# Design review of a nanobody against a DUF4168 protein

The target was a bacterial DUF4168 domain-containing protein.

Target sequence: MNILKRVKALILSLIICSTAVMAQNMPMQQIAPADSVSDSELEQFVIIAQELQGIRMELDSMVVAKLEEEGMSTARFQEIMQSKQNPEGEEIELTTKEEETVANMQSFLQQASMSAQKQQMQSIQDSEMSAQRFQSIAQAMQSNKDLAMRMQTMAMEMESK

Starting nanobody, numbered sequentially along the chain: QVQLVESGGGSVQAGGSLRLSCAASGYTKRIRNVAWFRQAPGKGDERVAVIYRSFNSTNYADSVKGRFTISQDNAKNTVYLQMNSLKPEDTALYYCASFTYGLFRERLVNWGQGTQVTVSS

The two are predicted to dock like this:
């Protein structure tokens, strides 16, 4: 996957996080004009995005570690979970150990995901940028390649320092 | 700016225990994980343990699993390394390092100066 596709996937993830905050407090349909986003404001956006991505990466790392302790590969777990979400698809036989592991993982994931979402919402709320403004900028990046590339360039420069 | 100060090193006999502390100060909200590293004479650095802020999840090098425990006290901004059943091979300079995430990779925030651990047979 090329770097632009990775950036667009990241932006979509940020929109999902900010939408959860907005769904409780504010209506959707705000898209920031690209020329309204200063470099200073974009820097604050990047700082927040880095925090949200950090929480997500910690969750992913913990899930992989838990699966390793249970003796199940990430690929196998994903295959099983996709089968459970689409019962009309391919039927997959699970061993007794695999069924136990999946039950343990589902309970673990529910609690960990709720905690991650709460922490991500808190990071946005504790920032200098309103959740509404954060979402409006994230939405603008979906439709404006130049703004997304500005964000990527700024993030890369900040991360090299 | 984040500063890290290690303490708790010293000399012990094989089979003994030590508890190391890594005290963080400054803008610690940016820290996503803290790891303990060690550098033994004539060897490269080894990451022995890591703890993640969000979930208190941990990971250990195989050489220390079951003997070392990493933990944290967020009220004191301090990460601990409890080292039990120490062996002469554990002799090293131990230092902590704190990390954050960028959009694409883990980034070092800062590291400490280290504390010496010496285990005699």
């Amino acid at each position: 996957m090329n770097i632009l596709k990775r950036v667009k996937a990241l932006i979509l993830s940020l929109i999902i996080c900010s939408t959860a905050v907005m769904a409780q407090n504010m209506p959707m349909q705000q898209i920031a004009p690209a020329d309204s986003v200063s470099d200073s404001e974009l820097e604050q956006f990047v700082i927040i995005a880095q925090e949200l991505q950090g929480i997500r990466m910690e969750l992913d790392s913990m899930v992989v570690a838990k699966l390793e302790e249970e003796g199940m590969s990430t690929a196998r777990f994903q295959e099983i979970m996709q089968s459970k979400q689409n019962p009309e698809g391919e039927e997959i036989e699970l061993t007794t150990k695999e069924e136990e592991t999946v039950a343990n993982m589902q309970s673990f994931l529910q609690q960990a995901s709720m905690s991650a979402q709460k922490q991500q919402m808190q990071s946005i709320q504790d920032s200098e940028m309103s959740a509404q403004r954060f979402q409006s900028i994230a939405q603008a990046m979906q439709s404006n390649k130049d703004l997304a590339m500005r964000m990527q360039t700024m993030a890369m420069e900040m991360e090299s320092k | 700016q984040v500063q890290l100060v290690e303490s708790g090193g010293g000399s012990v006999q094989a089979g003994g225990s030590l508890r190391l502390s890594c005290a963080a100060s400054g803008y610690t909200k940016r820290i996503r994980n803290v790891a303990w590293f060690r550098q033994a004479p004539g060897k490269g650095d080894e990451r022995v343990a890591v703890i993640y802020r969000s979930f208190n999840s941990t990971n250990y090098a195989d050489s220390v699993k079951g003997r070392f425990t990493i933990s944290q006290d967020n009220a004191k901004n301090t990460v601990y390394l409890q080292m039990n059943s120490l062996k002469p091979e554990d002799t090293a300079l131990y230092y902590c390092a704190s990390f954050t995430y960028g959009l694409f990779r883990e980034r070092l925030v800062n590291w400490g100066q280290g504390t010496q651990v010496t285990v005699s047979s």

Nothing here was measured: every structure and every effect on binding is a prediction.

## CDR1 and CDR2 around target Glu58

Step 1, R32G, removed the side chain of Arg32 in the binder's CDR1, which had formed a salt bridge with target Glu58. The modelled interaction got weaker, and the variant could not be placed on the target reliably. Losing the charge pair was the likely cause, perhaps with added loop flexibility. The starting design remained the incumbent, the best design so far and the basis for each new edit.

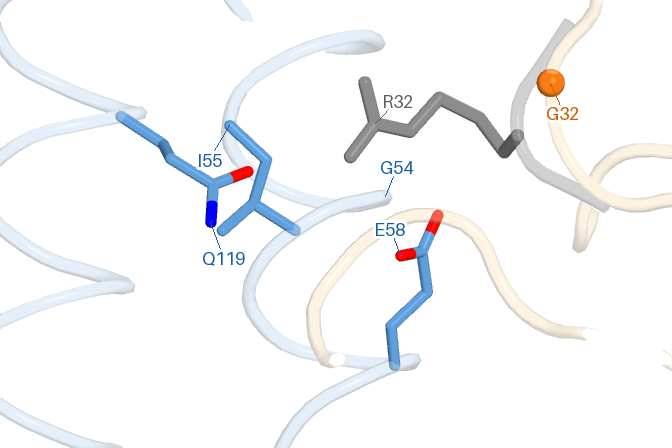
R32G laid onto the earlier pose, with the old side chain in gray, the new residue in orange and target Gly54, Ile55, Glu58 and Gln119 in blue. Dashes in these pictures mark polar contacts in a single prediction; only those that persist from model to model count as bonds in the text.

Step 2 was S54Y in CDR2, where Ser54 had hydrogen-bonded to target Glu58 and Gln119. Predicted binding stayed about the same, so the incumbent stood. The tyrosine lay against target Gly54, Ile55 and Gln119, with backbone hydrogen bonds to Glu58 and Gln119, but the binder's Arg32 salt bridge and some other packing disappeared. These gains and losses may have cancelled.

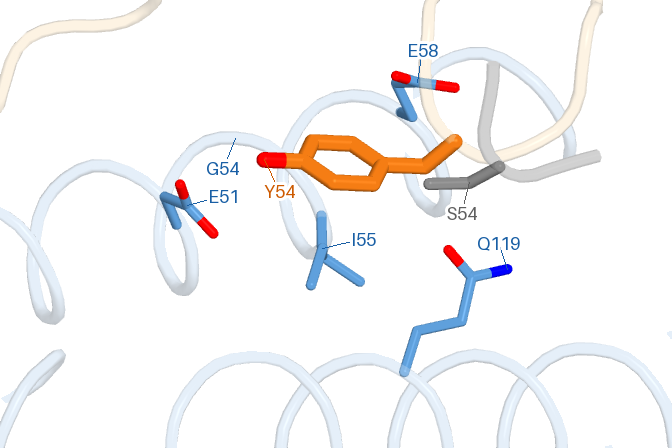
S54Y beside target Glu51, Gly54, Ile55, Glu58 and Gln119.

In step 3, S54I replaced the same serine, the partner of target Glu58 and Gln119, with a branched hydrocarbon. The edit was predicted to weaken binding and was dropped. No dependable pose emerged. Since tyrosine had fitted, size alone was an unlikely cause; branching next to the backbone or the lack of a polar group was more plausible.

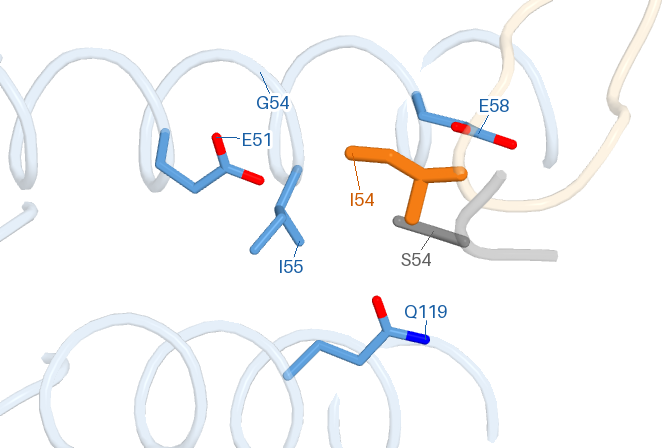
S54I with target Glu51, Gly54, Ile55, Glu58 and Gln119.

Step 4, R32S, put a short polar side chain in place of the arginine that paired with target Glu58. The modelled interaction became much weaker, and Arg32 stayed. Again the binder's placement was uncertain. Together with the glycine result, this suggested a need for arginine's charge or reach, neither of which a small hydroxyl supplies.

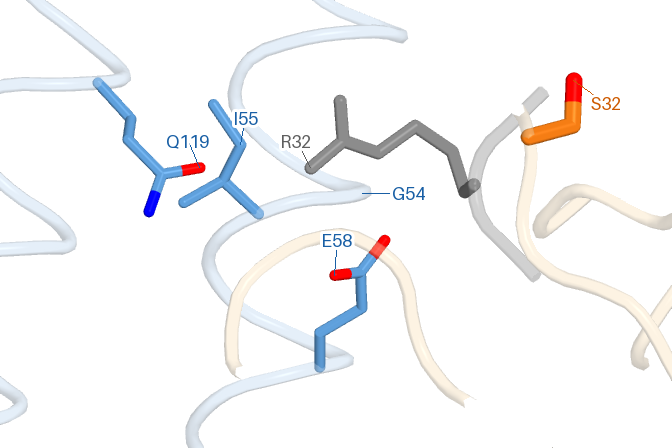
R32S laid onto the earlier pose, near target Gly54, Ile55, Glu58 and Gln119.

Step 5, F55Y, added a hydroxyl to the CDR2 ring that rested on target Glu58, Leu59, Met62 and Ala116. It made little difference to predicted binding and was not adopted. The tyrosine still touched target Met62 but exchanged the other partners for Ala112 and Ser115. This largely nonpolar patch seemed to accommodate either ring.

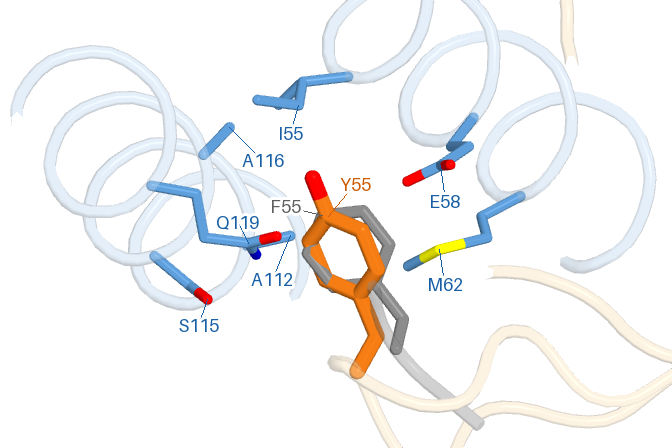
F55Y among target Ile55, Glu58, Met62, Ala112, Ser115, Ala116 and Gln119.

Step 6 made the edit R30Y in CDR1, where Arg30 only grazed target Glu51. The modelled interaction was essentially unchanged, as was the incumbent. The tyrosine found no lasting partner, although a few contacts appeared elsewhere. Unlike Arg32, this arginine probably sat too far out on the rim to matter much.

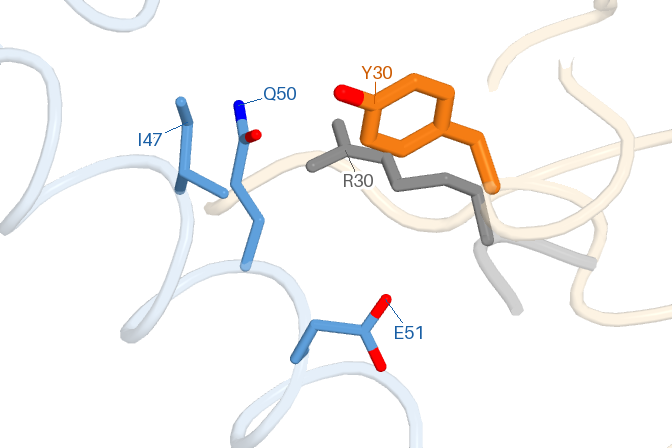
R30Y near target Ile47, Gln50 and Glu51.

## The tyrosines of CDR3 and CDR2

Step 7, Y101L, exchanged a CDR3 ring lying across target Gly54, Met57 and Glu58 for an aliphatic side chain. Predicted binding weakened, and the tyrosine was retained. The complex was too uncertain for its contacts to be read. A flat ring may cover the surface over a glycine better than leucine can, and leucine also lacks the hydroxyl.

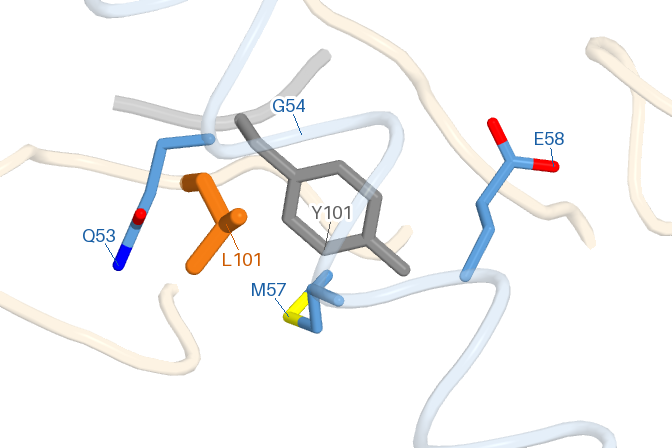
Y101L with target Gln53, Gly54, Met57 and Glu58.

In step 8, Y52K placed a positive charge in CDR2 where Tyr52 had leaned on target Glu58. The result was a weaker modelled interaction, so the edit was discarded. The variant had no convincing pose. A nearby acid did not make lysine a good substitute, possibly because the ring's packing mattered and binder Arg32 already provided a countercharge.

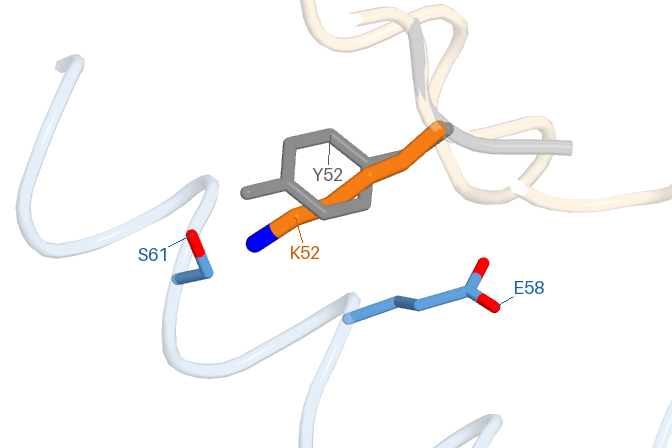
Y52K laid onto the earlier pose, beside target Glu58 and Ser61.

## Binder positions 106 and 57

Step 9 was E106L, at a CDR3 glutamate with no consistent target contact. The modelled interaction got stronger, and this variant became the incumbent. Leu106 only brushed target Met57, while binder Phe55 gained contact with target Ser115. These contacts hardly explained the result. One possibility was that removing a negative charge eased repulsion from target Glu58 and Glu159.

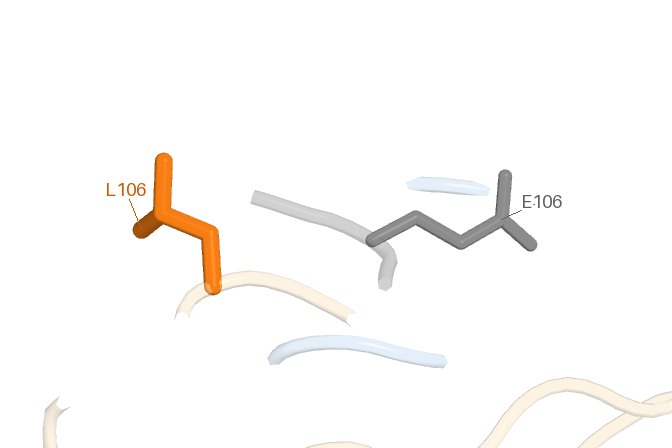
E106L with the old binder laid onto the new pose and no target residue close enough to draw.

Step 10, S57Y, enlarged a CDR2 serine that had touched target Met62. It was predicted to strengthen binding greatly and joined E106L in the incumbent. Tyr57 kept the contact with target Met62, reached Phe108 and hydrogen-bonded to the backbone of Lys66. The ring probably covered a hydrophobic patch beyond serine's reach, although this step alone could not separate packing from hydrogen bonding.

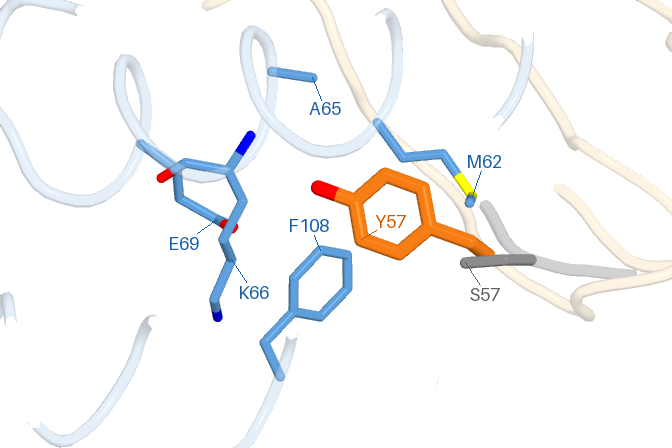
S57Y among target Met62, Ala65, Lys66, Glu69 and Phe108.

## The tip of CDR3

Step 11, F104G, removed a ring that sat against target Val7, Leu10, Gln152 and Met156, at a residue with a backbone hydrogen bond to target Arg6. Binding was predicted to weaken, and Phe104 stayed. The glycine made only glancing contact with target Leu10, Gln53 and Met57, and binder Leu103 lost its hold on target Leu10, Ala49 and Gln50. The ring thus appeared both to bury nonpolar surface and to seat its neighbour. New CDR2 contacts did not compensate.

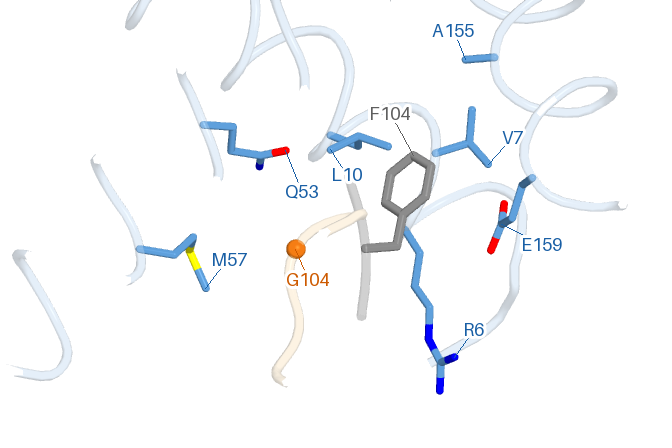
F104G with target Arg6, Val7, Leu10, Gln53, Met57, Ala155 and Glu159.

In step 12, G102S gave a side chain to a glycine that lightly touched target Gln53 and Glu159. The modelled interaction weakened, leaving the incumbent in place. Ser102 formed a hydrogen bond to target Glu159, but binder Arg105 lost its bond to that residue's backbone. The new bond may have displaced a more useful one.

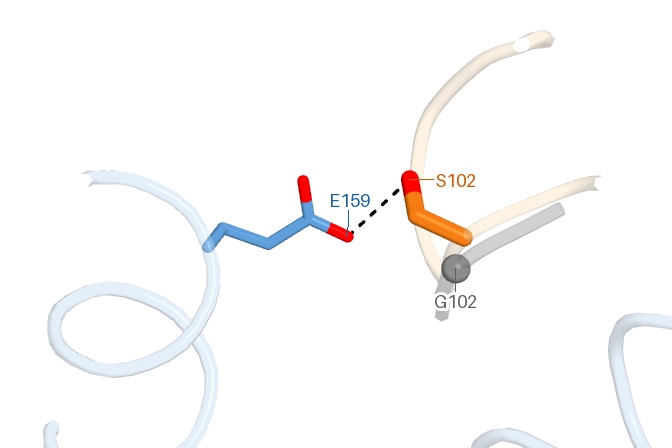
G102S beside target Glu159.

Step 13, L103D, introduced an acid where Leu103 had nestled among target Leu10, Ala49, Gln50, Gln53 and Ala155, with a backbone hydrogen bond to Glu159. Predicted binding became far weaker, and the edit was rejected. The aspartate kept only a faint contact with target Glu159. Binder Phe104 lost target Gln152 and Met156, and binder Arg105 lost its hydrogen bond. A carboxylate is costly to bury, especially near another acid, and probably unseated the loop tip.

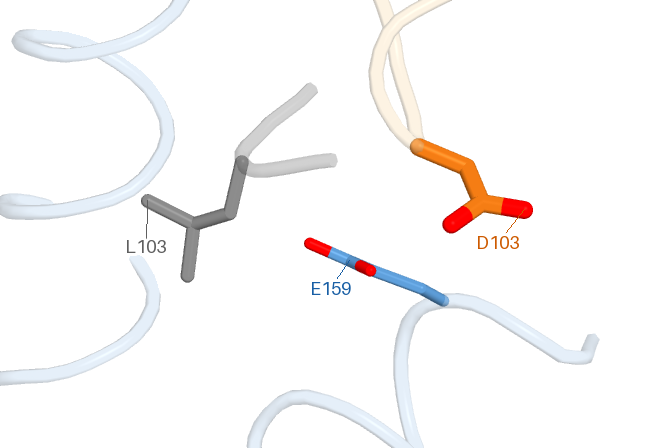
L103D near target Glu159, with the old binder laid onto the new pose.

## Small residues facing target Gln119 and Glu159

Step 14 returned to CDR2 with S54D; in this incumbent, Ser54 hydrogen-bonded to target Gln119. The modelled interaction held roughly level, and serine was kept. Asp54 rested against target Gln119. Binder Phe55 and Tyr101 gained packing, while Asn33 lost some and Tyr57 lost its hydrogen bond. Tolerance of serine, tyrosine and aspartate, but not isoleucine, again suggested that polarity or shape near the backbone counted more than size.

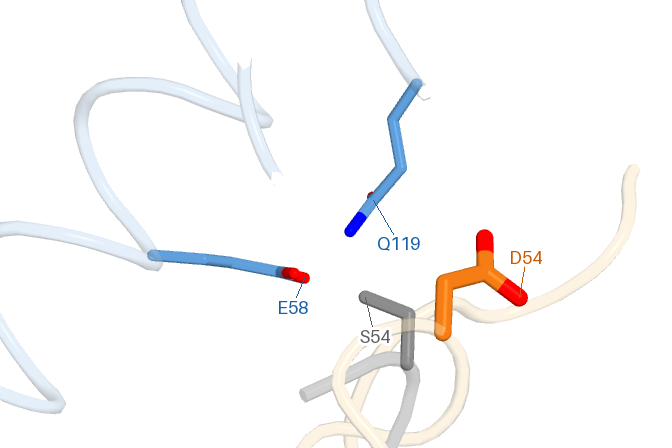
S54D with target Glu58 and Gln119.

Step 15, G102Y, put a large ring on the CDR3 glycine that skimmed target Gln53 and Glu159. There was no clear change in predicted binding, so the incumbent stood. Tyr102 lay against target Gln50 and Glu159 and hydrogen-bonded to the latter's backbone, while binder Leu103 lost contacts with target Ala49, Gln53 and Glu159. There was evidently room for a side chain. Both substitutions here disturbed a neighbour, but tyrosine may have repaid the cost with packing that serine could not offer.

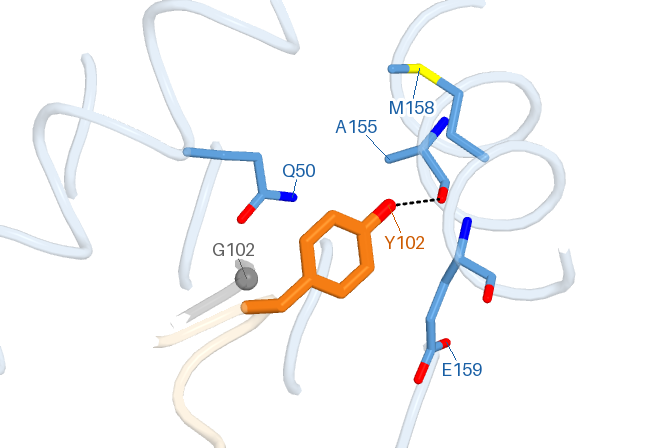
G102Y among target Gln50, Ala155, Met158 and Glu159.

## Side chains facing target Met62 and Leu10

Step 16, Y57F, took the hydroxyl from the CDR2 tyrosine that contacted target Met62 and Phe108 and hydrogen-bonded to the backbone of Lys66. The modelled interaction grew stronger, and Phe57 entered the incumbent. It packed against target Met62, Ala65 and Phe108, and binder Phe55 gained contact with target Gln119. The hydrogen bond was therefore dispensable. The benefit in step 10 most likely came from the ring, and the hydroxyl may have cost more to desolvate than it returned.

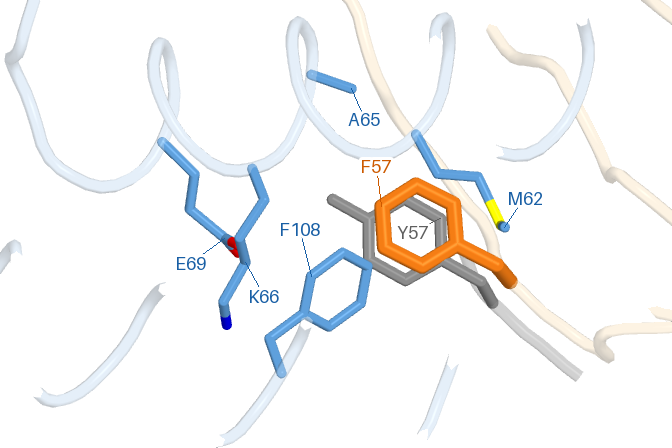
Y57F with target Met62, Ala65, Lys66, Glu69 and Phe108.

In step 17, F57T swapped that ring on target Met62, Ala65 and Phe108 for a small polar side chain. This was predicted to weaken binding sharply and was not carried forward. Threonine reached only target Met62, as the original serine had. Hydrogen bonds also shifted, with binder Arg53 and Ser54 gaining them and Arg32 and Asn33 losing them. All four residues seen at position 57 fitted the idea that this patch rewarded a large nonpolar surface.

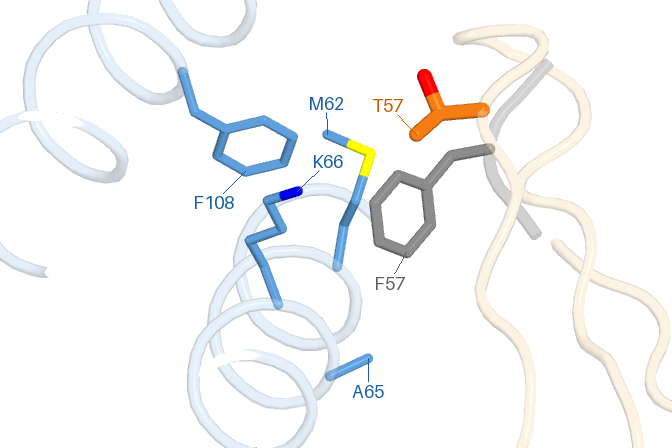
F57T beside target Met62, Ala65, Lys66 and Phe108.

Step 18, L103G, removed the CDR3 side chain lodged among target Leu10, Ala49, Gln50 and Gln53, at a residue that also made a backbone hydrogen bond to Glu159. The modelled interaction got much weaker, and leucine stayed. Gly103 had no persistent target contact, and binder Phe104 came away from target Leu10 and Gln152. Because glycine and aspartate were both so costly, loss of leucine's packing was a better common explanation than charge alone.

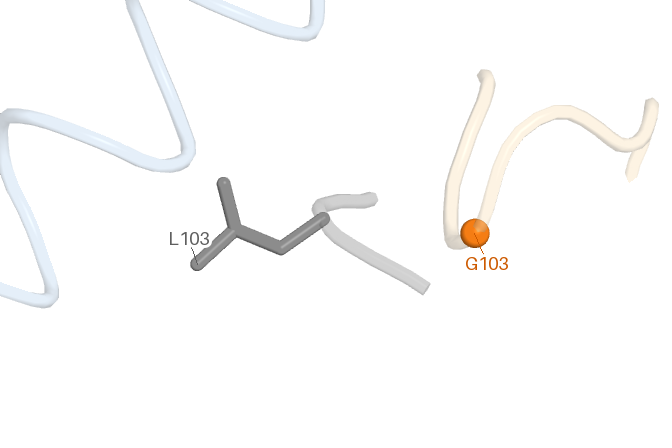
L103G with the old binder laid onto the new pose and no target residue near enough to draw.

## The assembled interface

The best design overall carried E106L and S57F, the latter reached by way of tyrosine. Its modelled interaction was far stronger than that of the starting nanobody, and its interface was predicted with confidence.

Final sequence: QVQLVESGGGSVQAGGSLRLSCAASGYTKRIRNVAWFRQAPGKGDERVAVIYRSFNFTNYADSVKGRFTISQDNAKNTVYLQMNSLKPEDTALYYCASFTYGLFRLRLVNWGQGTQVTVSS

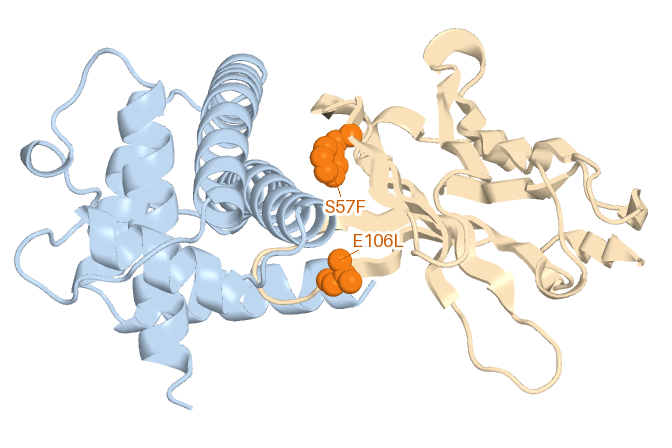
The whole final complex, with the target in pale blue, the binder in pale orange and the side chains that differ from the start as orange spheres.

The predictions favored a binder that combined two hydrophobic contacts with a polar centre at target Glu58. Binder Arg32 formed a salt bridge to that acid, Asn33 hydrogen-bonded to it, and Tyr52 and Tyr101 packed around it. Arginine was preferred at position 32 and tyrosine at 52 and 101, although each tyrosine faced only one alternative and Asn33 was never varied.

In CDR2, the predictions favored aromatic rings at positions 55 and 57 around target Met62. Either phenylalanine or tyrosine served at 55, while phenylalanine did best at 57, reaching target Ala65 and Phe108. In CDR3, they favored Leu103 and Phe104 against the surface that included target Val7, Leu10, Ala49 and Met156, with backbone hydrogen bonds tying the loop to target Glu159. Leucine was preferred to glutamate at binder position 106 despite little direct contact.

Binder positions 30, 54 and 102 each accepted tyrosine, and 54 also accepted aspartate, without predicted gain. The edits to avoid, on these predictions, were shortening Arg32, replacing Tyr52 with lysine or Tyr101 with leucine, and placing isoleucine at 54, serine at 102 or glycine at 104. Along with serine at 32, the heaviest predicted penalties came from putting a small or charged residue in place of the hydrophobic side chain at 57 or 103.